Side-chain swaps in a minibinder against CasB

The target was the CRISPR-associated protein CasB from Peptostreptococcus, or possibly one domain of it: MEKTSVFSVTSKMVFKLNALTETPVGKSTLAKFRNSIGKNLEKSTELWPILFENLPEEFLGNGKYITKEENAILLTLQLYALYMQGNSDVTMSVDEDIKFRNIGYSLKVLRASESPSVDRRFNATITSTTVDELVNHLRHMIKILKAKYPKTYIDFPKLAEDIYWFSRGYEDRIRLSWSREYFRR

The starting design was a 64-residue minibinder: HKTPREKLREVRDLAARKLPDGPARNFANANLNKIEKAIDDGADESHILVELEIVRELIEEKAQ

Computed backbone of the complex, before any changes:
């Protein structure tokens, strides 16, 4: 019965988008996700066909209610769209991509060249108390990562899963797991 | 029911049978190699099985 998860839905969507990133349809889709940043889903009407065609019924809200599943997937695809803009070849890398690692693993590469200021930003990220704060800090760190180390692998399905559990009240578990990877020597 | 390594073997065999040498086979094999490394590293079985099924679906689609 538990065949659908935030991880599995995000994996399928990212897999499809990776195949399309250099096409006009893919570029338009990514632009729609980027343009939705800072808006709630209710006002992001251009995303509705894309999201609701790909989200299973049990993830859908009603009225003004946005489910934690919808929100985690939406926020993650916005981050994906930012990272992939002008950077689509990162998905074809065969080097040290390590699947299923969390965002702390990806971000730690920044410590080599920017350690004091990056560590302060990472600490601000993990001390966030809402999903919106968390993702605002992540967006900033991901932009820095893209500028400095654009070939760095980010496992977006794993990120969506972590954001989902953060929203479900498991913030300390997520903070610890990201910090373990980020500060690992 | 199937273990990650059993499913991996099945998907590798499918790629070899259904895809000629070329970009589709290279893409499938690259993903399978990364998934195998994740199995070796003790990654979560449910994540592995999801991604193996996605690769299997790609192979079937490209074999058309």

The site combined a helical face of the target, carrying F7, S11, K12 and F15, with a loop carrying D97, K99 and F100. The binder met it with helix 2, including F27, K34 and A38, and helix 3, including H47, V50, E51, I54 and L58. All structures and binding effects described here were computed, not measured at the bench.

Each variant was made from the best design so far, called the parent, and compared with it.

The swap L58→Y, in helix 3, was predicted to strengthen binding greatly, and this variant became the parent. Both leucine and tyrosine lay against the target's F15, but an aromatic ring may suit that phenylalanine better. The binder's F27 also gained contact with the target's N18 and A19.

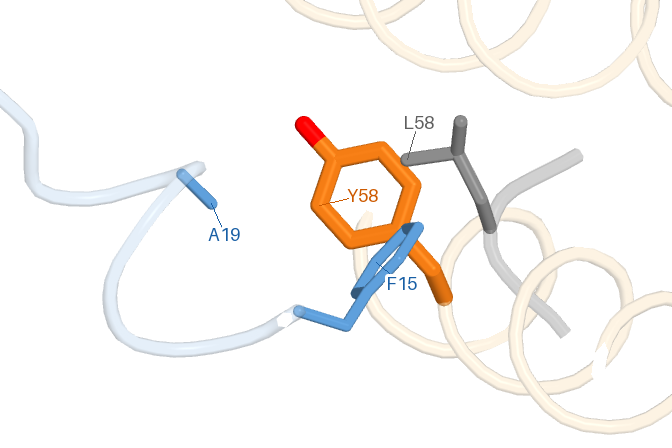
L58→Y beside target F15 and A19, with the old side chain in gray, the new one in orange and target residues in blue. Dashes in these pictures mark polar contacts in a single prediction; the text counts only contacts that most of the models share.

Together, F27→P, K34→T and E51→K were predicted to weaken binding sharply. Proline lost the phenylalanine's contacts with target F15, N18, A19 and M92, and threonine lost a salt bridge to target D97. Lysine at 51 still touched target F7 but gave up S11, K99 and F100. Any of these losses could have mattered, as could proline's tendency to disturb a helix.

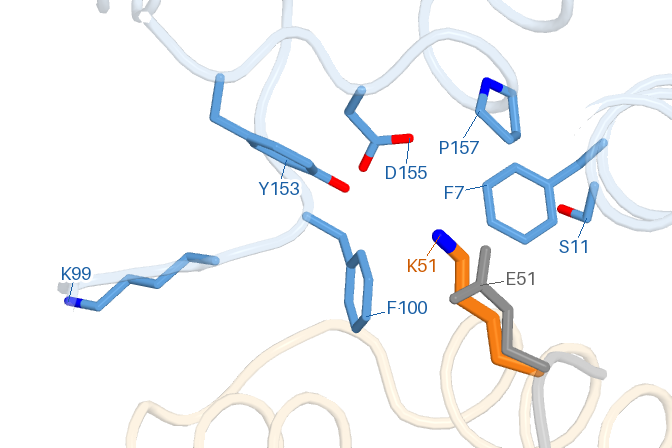
E51→K among target residues including F7, S11, K99 and F100.

K34→L, in helix 2, left predicted binding about the same, so the parent stayed. Lysine had formed the salt bridge to target D97 and a hydrogen bond to the backbone of T91, whereas leucine rested against V94 and K99. Either the polar links were worth little or the nonpolar contact made up for them.

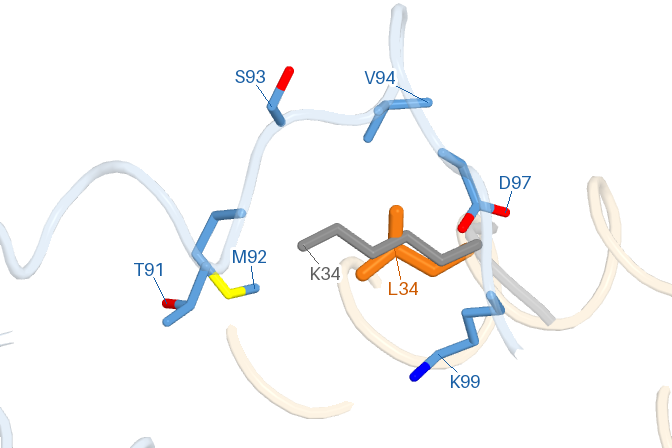
K34→L near target T91, V94, D97 and K99.

A variant combining F27→W, E51→S and Y58→F was predicted to bind much more weakly. Tryptophan kept target F15, N18 and A19 but lost M92, while phenylalanine at 58 stayed on F15. The short serine lost glutamate's hydrogen bond to target S11 and its salt bridge to K99. That makes it a plausible cause, though none of these swaps was tested alone.

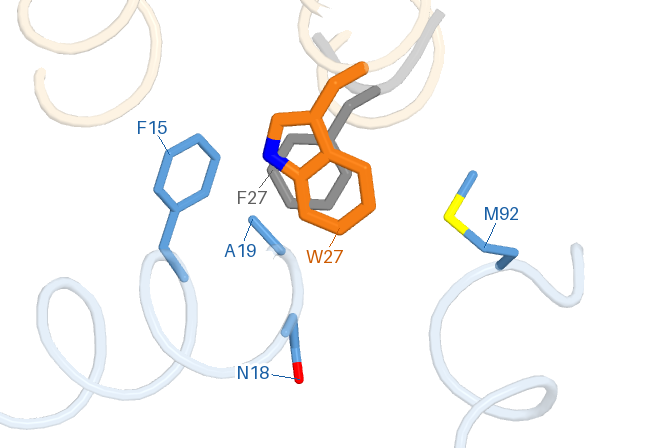
F27→W beside target F15, N18, A19 and M92.

Y58→V weakened predicted binding greatly. Valine still touched the target's F15, so contact alone was evidently not enough. It offers less surface than a ring and is a relatively poor helix former, either of which might explain the drop.

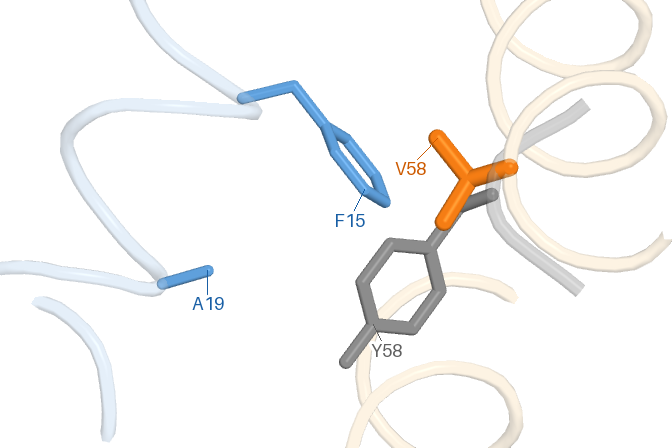
Y58→V with target F15 and A19.

With H47→R, in helix 3, predicted binding was essentially unchanged, and the swap was not kept. Both side chains lay against target F7 and F100, and histidine's hydrogen bond to E161 became a salt bridge. Arginine also came close to the target's positive K158, so repulsion may have offset the attraction.

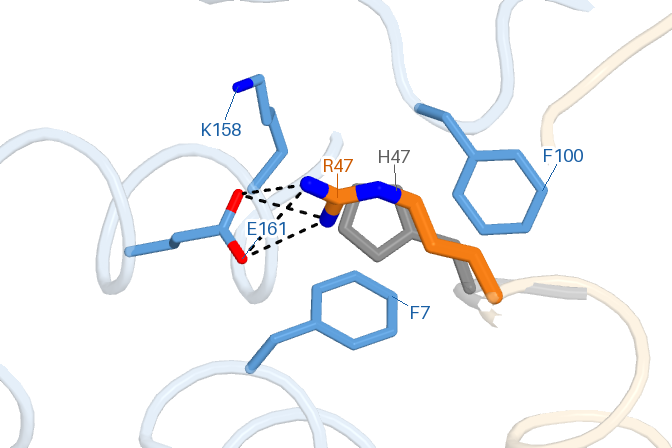
H47→R among target F7, F100, K158 and E161.

Y58→R was predicted to weaken binding severely. The binder could no longer be placed reliably on the target, leaving no new contacts to interpret. A flexible, charged side chain was presumably a poor substitute for the ring against target F15.

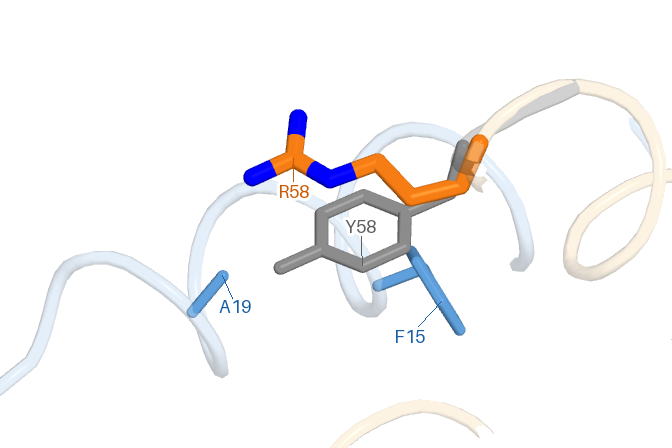
Y58→R with target F15 and A19.

V50→Q, also in helix 3, brought a large loss in predicted binding. Glutamine kept valine's contacts with target F7 and S8, reached E2 and added a hydrogen bond to S5, so the contacts do not explain the result. One possibility is that partly burying a polar amide cost more than the new bond returned.

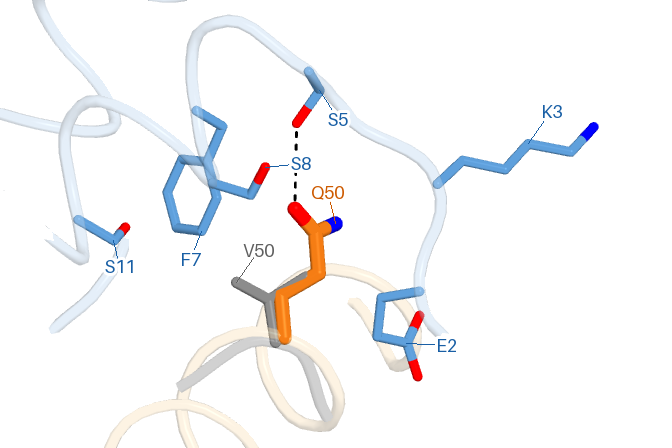
V50→Q near target E2, S5, F7 and S8.

F27→L was predicted to weaken binding. Phenylalanine had spanned target F15, N18, A19 and M92, while leucine reached only F15. Farther along helix 2, the binder's K34 also lost touch with target D97 and K99. Hydrophobic character alone seemed insufficient at 27, where the ring's reach probably mattered.

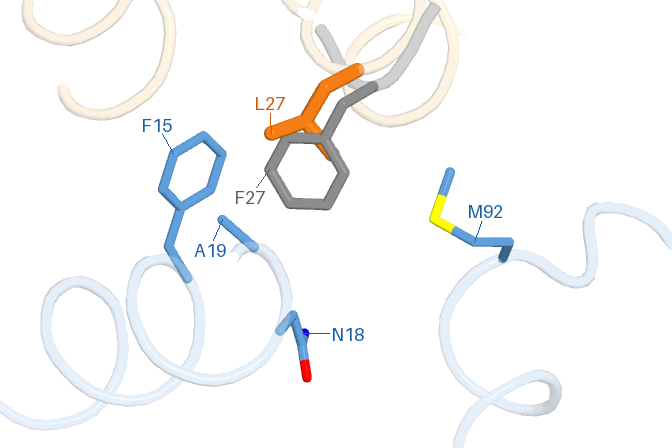
F27→L beside target F15, N18, A19 and M92.

The combination of H47→R, E51→A and V55→L weakened predicted binding greatly and gave no dependable model of the complex. Because H47→R had been neutral alone, suspicion falls on the other swaps. Alanine could not make glutamate's polar links to target S11 and K99, and leucine may have crowded the spot where valine met target F15.

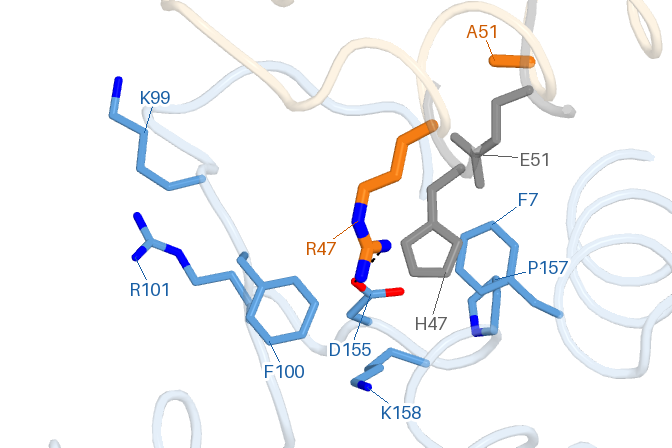
H47→R and E51→A near target F7, K99, F100 and K158.

For Y58→K, the prediction was much weaker binding. As with arginine, the binder's position became uncertain. Leucine, valine, arginine and lysine had all fared much worse than tyrosine here, which suggests a preference for a broad aromatic surface against the target's F15.

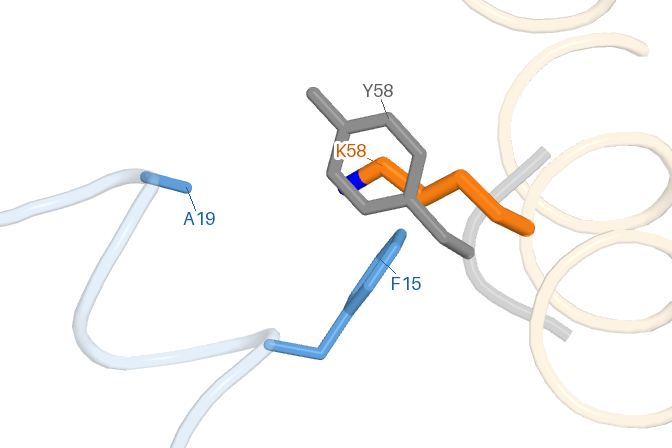
Y58→K with target F15 and A19.

F27→P, N31→Q and V55→F were jointly predicted to weaken binding by a wide margin. Proline again made no lasting contact with the target. Glutamine at 31 left target F15, which asparagine had touched, and only grazed K99, while phenylalanine at 55 stayed on F15. Helix 2 losing its hold on that residue is a reasonable explanation, but the swaps cannot be separated.

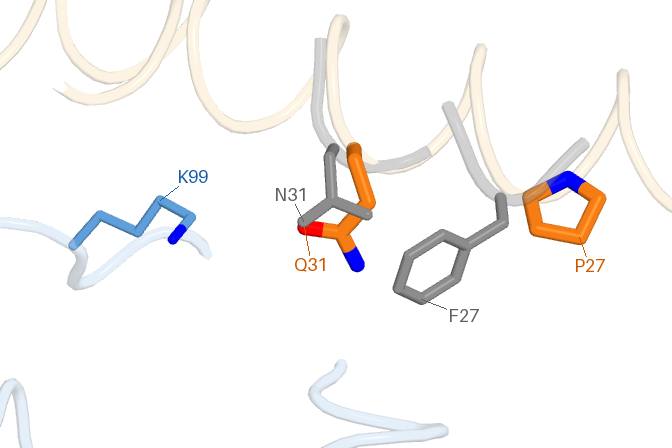
F27→P and N31→Q near target K99, with the old binder laid onto the new pose.

Swapping K37→R, H47→F and I54→Y at once was predicted to weaken binding drastically, and no trustworthy arrangement emerged. In the parent, K37 only skimmed the target loop, H47 hydrogen-bonded to target E161, and I54 nestled among target S11, K12 and F15. Phenylalanine cannot make that hydrogen bond and tyrosine may have been too bulky at 54, but the cause remained unresolved.

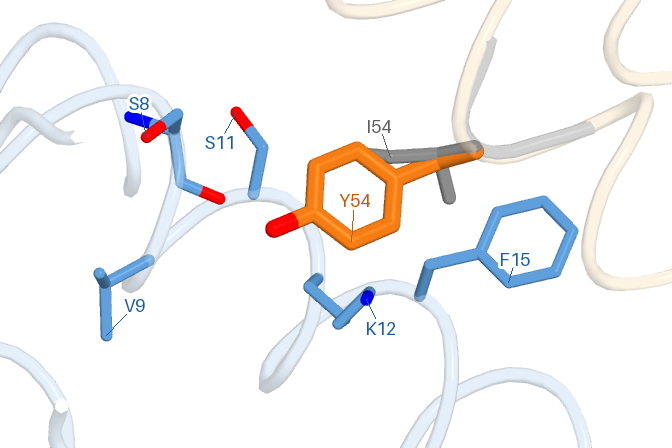
I54→Y near target S11, K12 and F15, with the variant laid onto the parent's pose.

E51→R was predicted to strengthen binding, and it joined Y58 in the new parent. Arginine kept the contacts with target F7 and F100 but traded glutamate's links to S11 and K99 for a salt bridge to D155. Meanwhile the binder's D41 formed salt bridges with target K99 and R101, and the binder's K34 let go of target D97 and K99. The benefit may have come from this rearrangement of charge pairs. Lysine at 51, tried earlier alongside other swaps, had not bridged to D155.

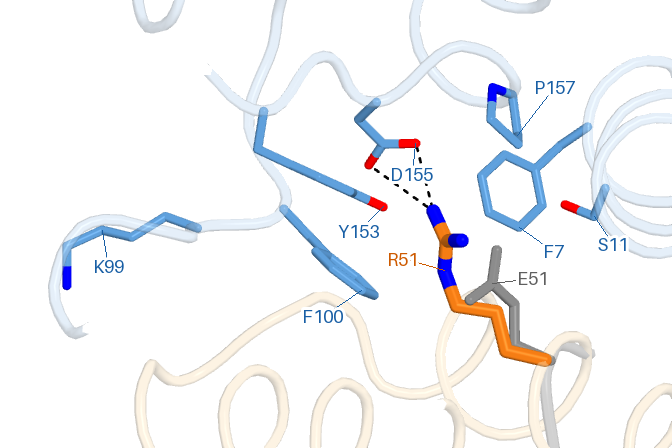
E51→R among target residues including F7, K99, F100 and D155.

In helix 2, K34→M, K37→A and A38→G together strengthened predicted binding and were carried forward. Lysine at 34 had touched target T91 and M92, whereas methionine settled against I98, F100 and Y153, a hydrophobic group well suited to its flexible, nonpolar chain. The smaller residues at 37 and 38 only brushed the target, but the binder's A43 and I48 now met target F100. Trimming the helix may have made room for that ring, although the credit belongs to the swaps as a set.

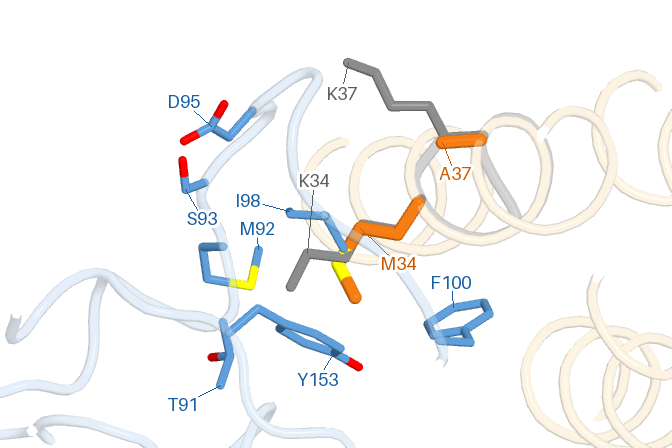
K34→M and K37→A near target M92, I98, F100 and Y153.

I54→T, in helix 3, was predicted to weaken binding. Threonine kept isoleucine's contacts with target K12 and F15 but lost S11. Being smaller and more polar, it probably filled this space less well.

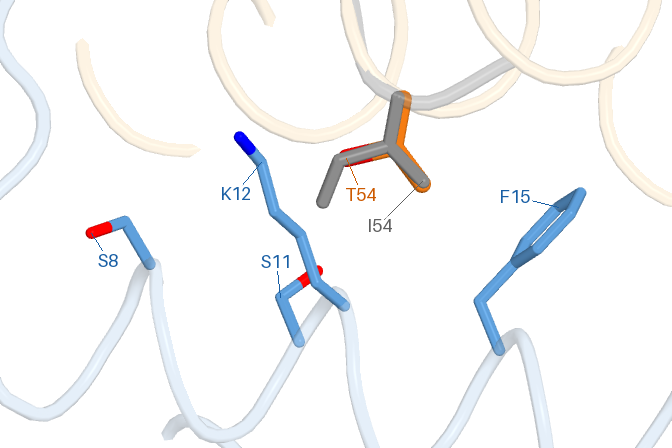
I54→T beside target S8, S11, K12 and F15.

The best design overall carried K34→M, K37→A, A38→G, E51→R and L58→Y. Its interface was modelled with confidence, and it was predicted to bind much more strongly than the start.

Its sequence was: HKTPREKLREVRDLAARKLPDGPARNFANANLNMIEAGIDDGADESHILVRLEIVREYIEEKAQ

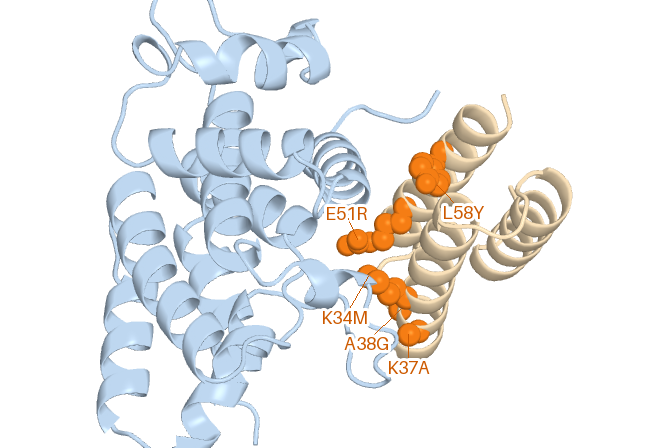
The final complex, with the target in pale blue, the binder in pale orange and side chains that differ from the start as orange spheres.

The predictions favored a binder that covers the target's F15, F7 and F100. Around F15, that meant tyrosine at binder position 58, phenylalanine at 27 and a hydrophobic isoleucine at 54. Against F7, it meant a compact, nonpolar valine at 50, with histidine or arginine at 47 reaching target E161. Around F100, it meant methionine at 34 together with small residues at 37 and 38. Charge pairs completed the modelled interface: binder R51 with target D155, binder D41 with target K99 and R101, and binder E57 with target K12.

They disfavored aliphatic or positively charged residues at 58, leucine at 27 and polar replacements at 50 or 54. Proline at 27 and short side chains at 51 also looked worth avoiding, though they appeared only in combination with other swaps.